# Reading a minibinder interface on a sigma-70 region 4 protein

A lone tryptophan stands out in a helical binding site otherwise lined with leucines, tyrosines, lysines and assorted other side chains. The site belongs to the target, an RNA polymerase sigma-70 region 4 domain-containing protein from Thermoanaerobacteraceae.

Target sequence: MRVPFLLCKGGMVMELLNDYYWLLQNIKSYKKMLSQLEADAKKYKQQGLLEKIEELQNLYETKIQESLEKQRKIEEAIERLQGVEKQIILLRYKENKTWEEISYEVNYSYSQVHRIHRKALEKLKEAY

Starting minibinder, 64 residues: QPRKLTKEEIAKLRREGYEEAEKRGKAILSPSELELILEIVAESGDVSLFLFFMKIGIWVPKNQ

Predicted complex (target, then binder):
Amino acid sequence: MRVPFLLCKGGMVMELLNDYYWLLQNIKSYKKMLSQLEADAKKYKQQGLLEKIEELQNLYETKIQESLEKQRKIEEAIERLQGVEKQIILLRYKENKTWEEISYEVNYSYSQVHRIHRKALEKLKEAY
Amino acid sequence: QPRKLTKEEIAKLRREGYEEAEKRGKAILSPSELELILEIVAESGDVSLFLFFMKIGIWVPKNQ
């Protein structure tokens, strides 16, 4: 019997894990957007746009803080794993590597990587 | 010199933003963020700001 992944116990952790790579990229992007708005602030003030710029800055500052909290949560969960289980999770979800790349790096067959990956996911779900 | 963009120019930028979001998948900009950016670009004439944000960000259109 198959249990729907998104409806499983601990579904929030799995959603965070699936988005981990993009969460890290988004934090970098929000910081770049904020830095660009700050670099151009004098120009926008002269054009009477400072209020709209501040609104966008506040939005990005909020998104950064929310993203950092999500990062803290998923990294805390991952720290409960050890050995090759942790390595596979980080390679897959933090570094966005393919299963073939992971198999090569950890020196396990494709089927062994998937078995270890499933075991690691079960442990992450139990931590919630 | 910077001047306000016309409605036609803004529509072109909006279309380009949606097309780029469709190409890239998961986006970091919401439709409301895109519209706020477009308001700033429209009033400032600073198309380079729009291009910069599109280069580092992808957004998903609000569609059904």

All structures and outcomes here are computed, and none has been checked by experiment. Each variant mutates the binder and is compared with the running best, initially the starting design.

## 1. E43->D

Binder E43, in helix 2, rests against target L49. Shortening it to aspartate leaves the ranking about the same, so the mutation is not kept. D43 still reaches target L49 and adds a salt bridge to target K52, while binder I56 loses a backbone hydrogen bond to target S29. Gains and losses may cancel.

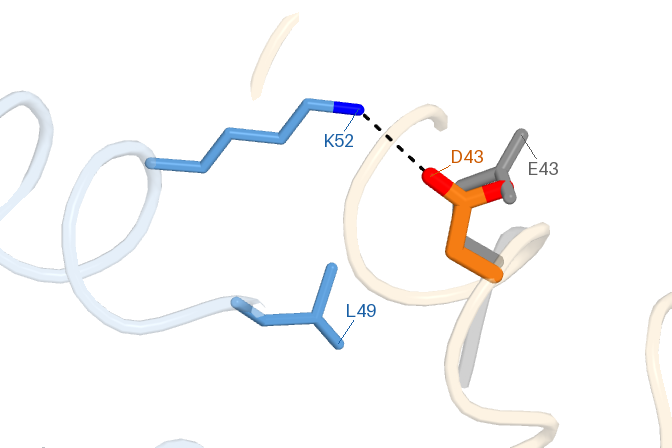
E43->D beside target L49 and K52, with the old side chain gray, the new one orange and target residues blue. Throughout, dashed lines are the polar contacts of just the one model drawn; the text goes by what most predictions agree on, which may be fewer bonds.

## 2. E33->K + L49->R

Binder E33, in helix 2, touches target L59 and forms a salt bridge with target K63. Binder L49, in helix 3, only grazes target Q36, L37 and Y44. The pair ranks lower and is dropped. No reliable binding arrangement emerges. Added positive charge may suit this lysine-rich surface poorly, but the two effects cannot be separated.

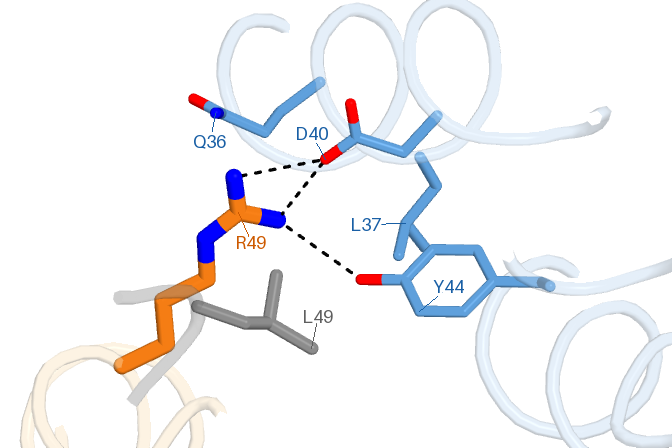
L49->R with target Q36, L37, D40 and Y44.

## 3. E33->R

Here the glutamate beside target L59 and K63 changes alone. The predicted effect is strongly negative, and E33 stays. The binder cannot be placed with confidence, plausibly because arginine turns an attraction to target K63 into repulsion.

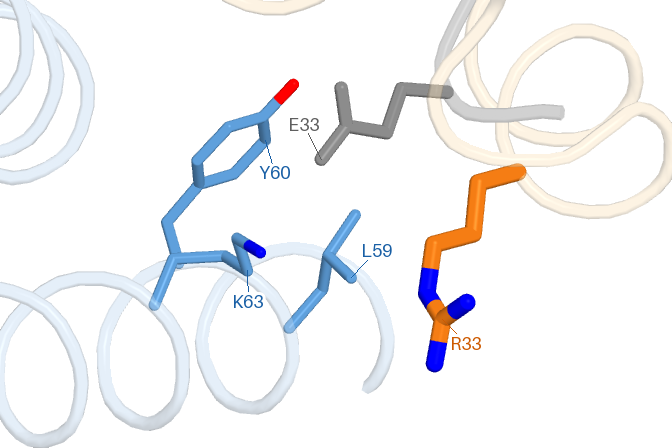
E33->R with target L59, Y60 and K63.

## 4. I40->A

Binder I40, in helix 2, nestles among target Y44, K52 and I53. With alanine, the design is expected to be a much weaker binder and is set aside. Its placement is uncertain, but a methyl group probably cannot fill the space that isoleucine occupies.

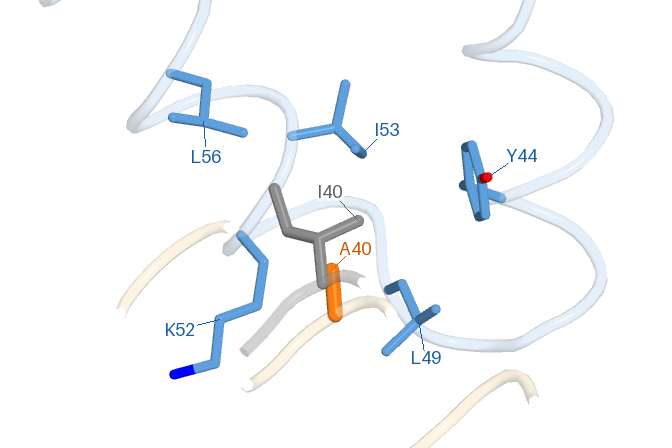
I40->A with target Y44, L49, K52, I53 and L56.

## 5. E39->R

Binder E39, in helix 2, forms a salt bridge with target K52. Reversing its charge has a roughly neutral predicted effect, and the running best stands. R39 finds no lasting partner. The bridge seems to contribute little, as is common when water competes for both charges.

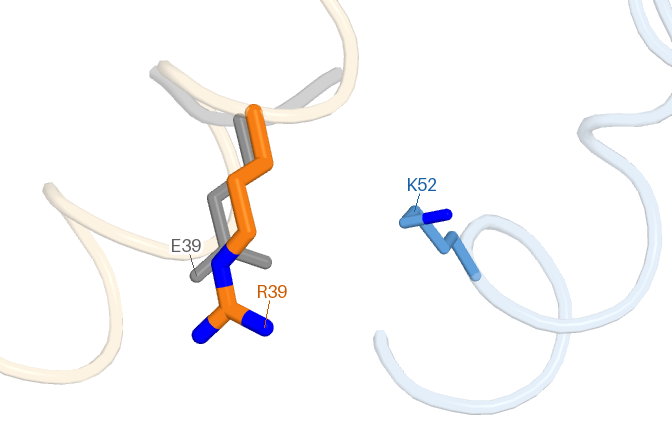
E39->R with target K52.

## 6. I40->E

Glutamate replaces the isoleucine lying against target Y44, K52 and I53. This variant ranks far lower and is discarded. Its contacts cannot be assigned reliably, though the cost of burying a charge among largely nonpolar groups is a likely cause.

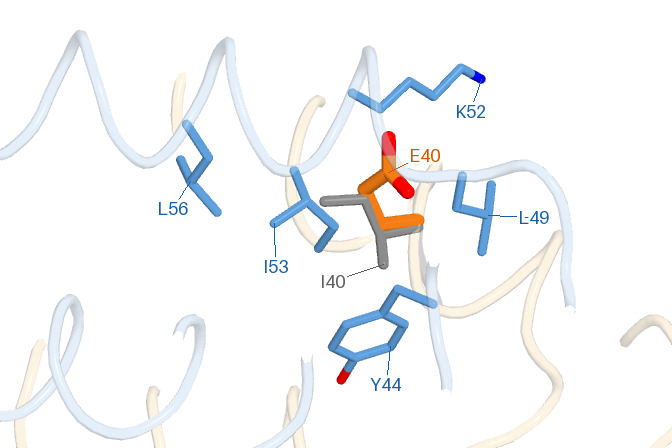
I40->E, laid onto the earlier design's pose, with target Y44, L49, K52, I53 and L56.

## 7. D46->S

From a binder loop, D46 forms a salt bridge with target K43 and a hydrogen bond with target Y44, while sitting near the like charge of target D40. The modelled interaction hardly changes with serine, so D46 remains. S46 merely brushes target K43. Relief from repulsion may offset the lost attractions.

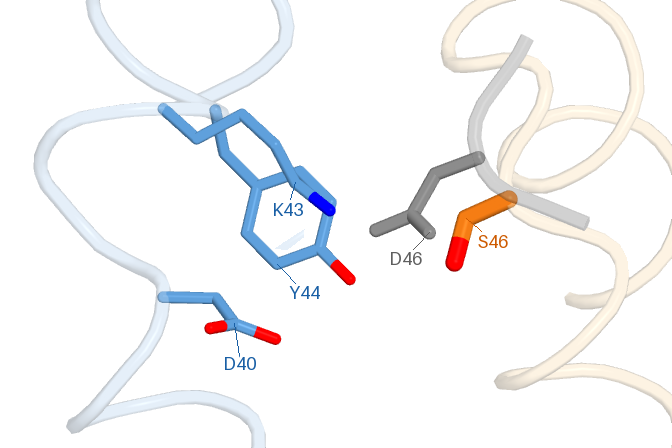
D46->S with target D40, K43 and Y44.

## 8. E43->A

Binder E43, which leans on target L49, is trimmed to alanine. The variant ranks about level with the running best and does not replace it. A43 preserves the contact, suggesting that the acidic tip is dispensable.

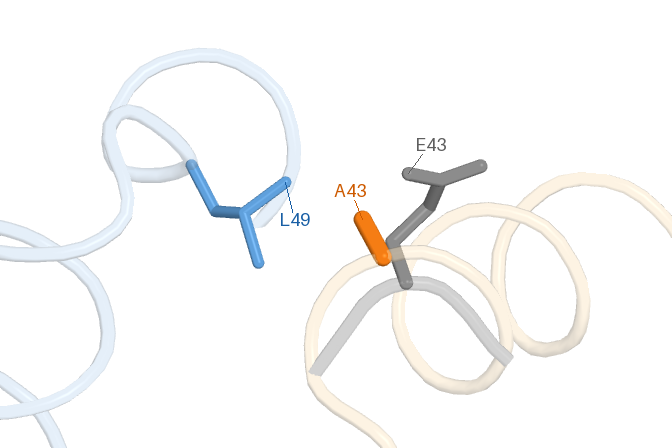
E43->A with target L49.

## 9. I56->N

In helix 3, binder I56 touches target K32 and M33 and makes a backbone hydrogen bond with target S29. The modelled interaction gets stronger, making this the running best. N56 retains the hydrogen bond but gives up the packing, so the contacts do not explain the gain. Asparagine may fit the end of a helix better than beta-branched isoleucine.

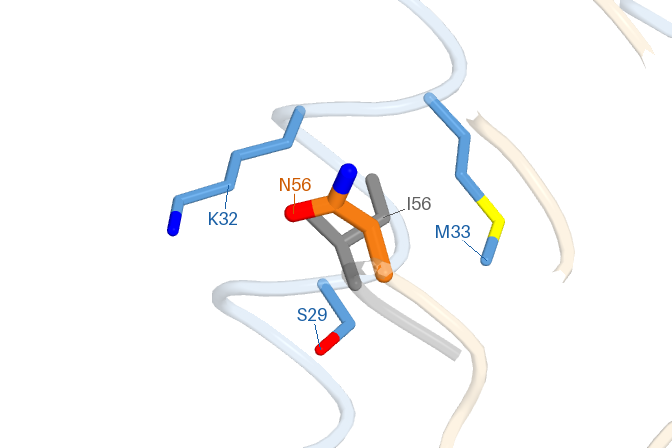
I56->N with target S29, K32 and M33.

## 10. I28->L + I58->A

In the running best, binder I28 in strand 1 only skims target N26, Y30 and K63, while binder I58, in a loop, lies against target Y30. Together the mutations are expected to help, and both are carried forward. L28 has no persistent contact, whereas A58 meets target N26 and Y30. A smaller side chain may let the loop settle closer, although this variant isolates neither mutation.

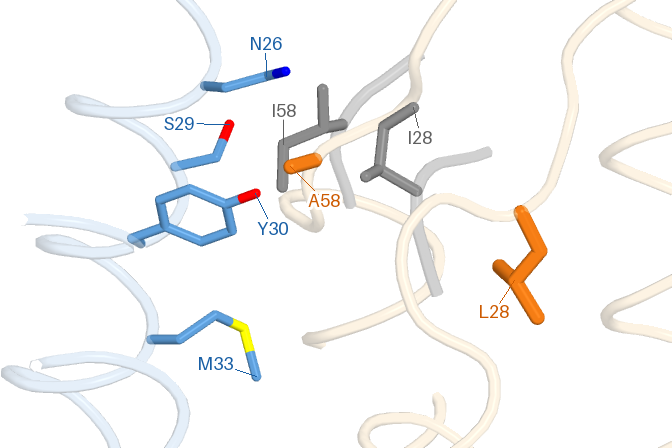
I28->L + I58->A with target N26, S29, Y30 and M33.

## 11. N56->V

Binder N56 now touches target K32 alongside its backbone hydrogen bond to target S29. Valine is expected to hurt, so asparagine stays. V56 keeps the bond and contacts target M33, while binder E33 loses its packing against target Y60. Valine and isoleucine are both nonpolar and beta-branched, and either trait may be unwelcome here.

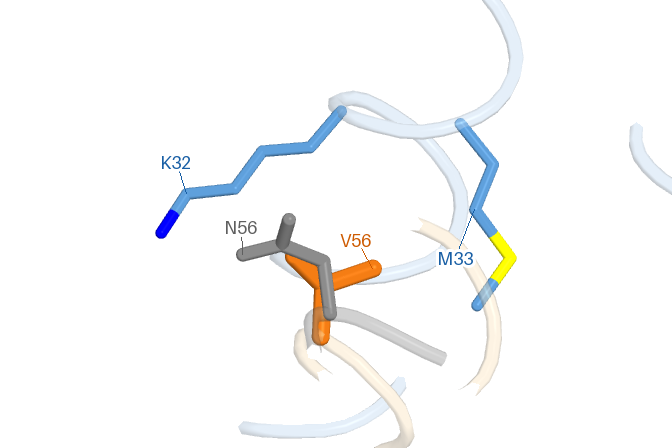
N56->V with target K32 and M33.

## 12. I40->W

Tryptophan takes the place of binder I40, now surrounded by target Y44, K52, I53 and L56. The predicted effect is large and negative, leaving the running best unchanged. No dependable pose results. The double ring is probably too bulky for the space, despite being hydrophobic.

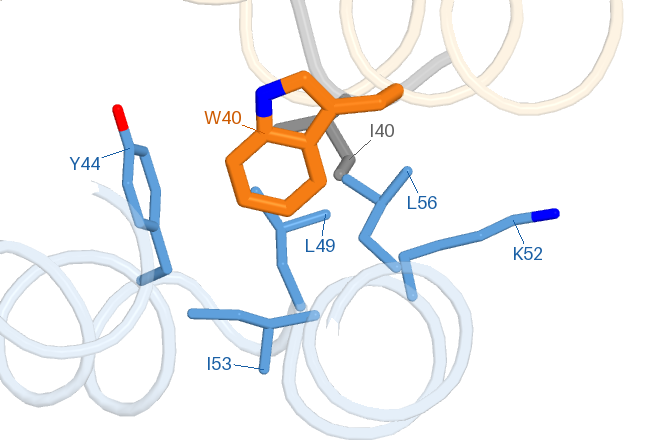
I40->W with target Y44, L49, K52, I53 and L56.

## 13. I40->N

The same isoleucine, amid target Y44, K52, I53 and L56, becomes asparagine. The modelled interaction gets much weaker, and I40 is retained. N40 reaches only target K52 and I53, and binder E39 ends up near the like charge of target E55. Similar size apparently cannot compensate for polarity.

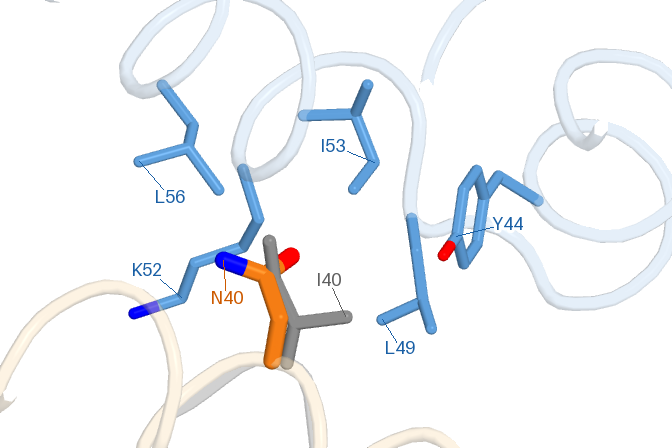
I40->N with target Y44, L49, K52, I53 and L56.

## 14. K26->M

Binder K26, in strand 1, makes only glancing contact with the site's tryptophan, target W22, in the running best. Methionine ranks higher and is adopted. M26 lies against the tryptophan, whose broad aromatic ring likely suits a flexible, uncharged, sulfur-containing side chain.

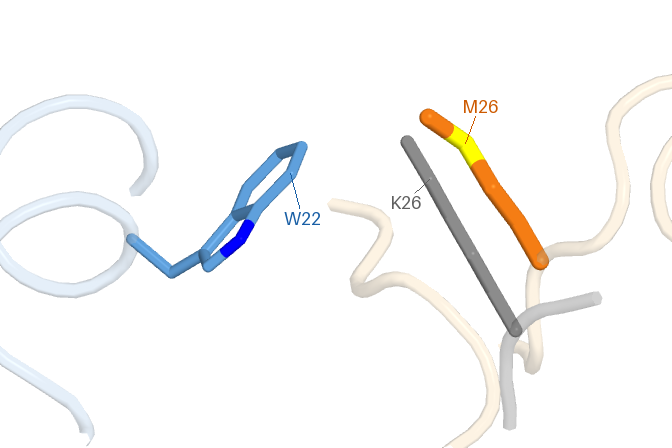
K26->M with target W22.

## 15. D46->M + F53->Q

Binder D46 engages target K43 and Y44 near target D40, and binder F53, in helix 3, presses on target M33. The double mutant is expected to be a far weaker binder and is not kept. M46 touches target K43 and Y44, while Q53 still meets target M33 and hydrogen-bonds to target Y60. However, helix 2 loses contacts with target Y44, Q47 and L49. Either mutation could be unsettling it.

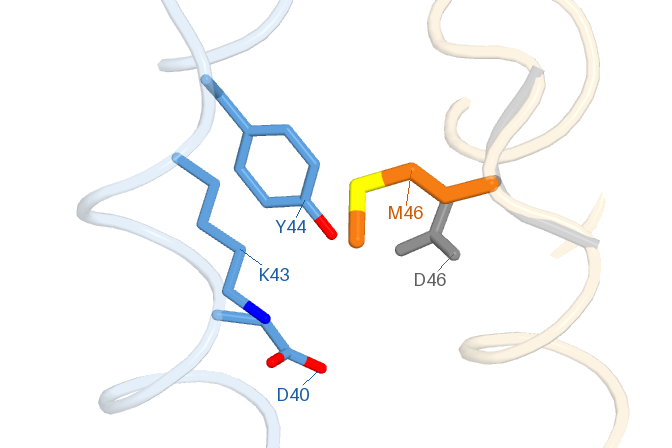
D46->M with target D40, K43 and Y44.

## 16. F53->E

This time the phenylalanine against target M33 changes alone. Glutamate is expected to hurt badly, so F53 stays. E53 holds no stable contact and the binder shifts, gaining bonds to target K63 but losing contacts with target Y44 and Y60. The nonpolar ring may help seat the whole binder.

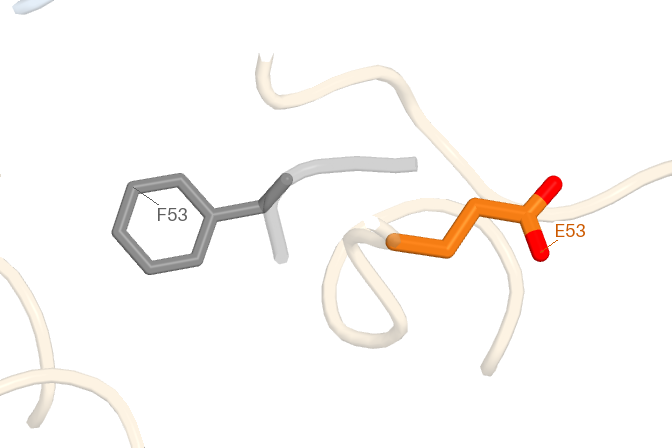
F53->E, with the old binder laid onto the new pose and no target residue close enough to draw.

## 17. L28->I

Binder L28, which has no consistent target contact, returns to isoleucine. The predicted effect is positive, and the variant becomes the running best. I28 also lacks a steady partner, while binder D46 loses both its hydrogen bond to target Y44 and its closeness to target D40. These contacts offer no clear explanation, though isoleucine's preference for strands may matter. The result also suggests that I58->A drove the gain in variant 10.

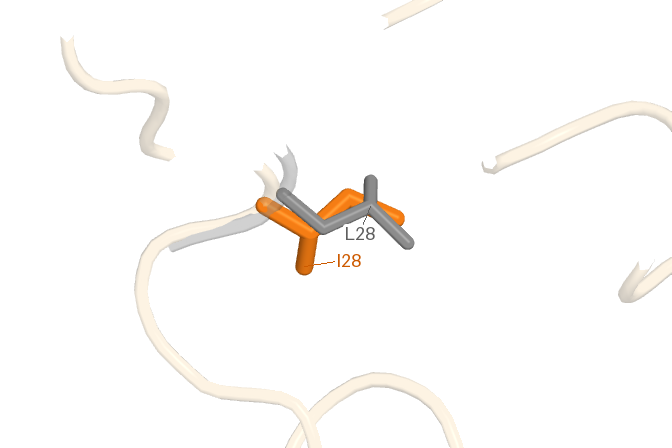
L28->I, with no target residue near enough to draw.

## The final design

Variant 17 is the overall best, differing from the start by K26->M + I56->N + I58->A. It ranks far higher than the starting design, and its interface is predicted with confidence.

Final sequence: QPRKLTKEEIAKLRREGYEEAEKRGMAILSPSELELILEIVAESGDVSLFLFFMKNGAWVPKNQ

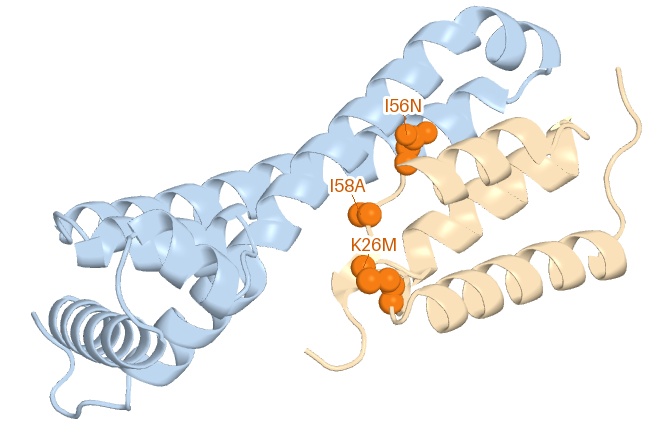
The final complex, with the target pale blue, the binder pale orange and side chains that differ from the start as orange spheres.

## What this target wants

The predictions favor a binder anchored by well-fitted nonpolar side chains. Binder position 40 calls for isoleucine against target Y44, K52, I53 and L56, since the smaller, larger, polar and charged replacements all rank far lower. Phenylalanine is favored at position 53, against target M33, and glutamate at position 33, where it finally touches target L59 and hydrogen-bonds to target Y60.

Around these anchors, the predictions prefer methionine at binder position 26 against target W22, asparagine at 56 near target S29, isoleucine at 28 and probably alanine at 58 beside target N26 and Y30. Binder positions 39, 43 and 46 tolerate the single mutations tried, even when a salt bridge disappears. The changes to avoid, on this computed evidence, are positive charge at 33, a poor fit or polarity at 40, an acid at 53 and beta-branched nonpolar residues at 56.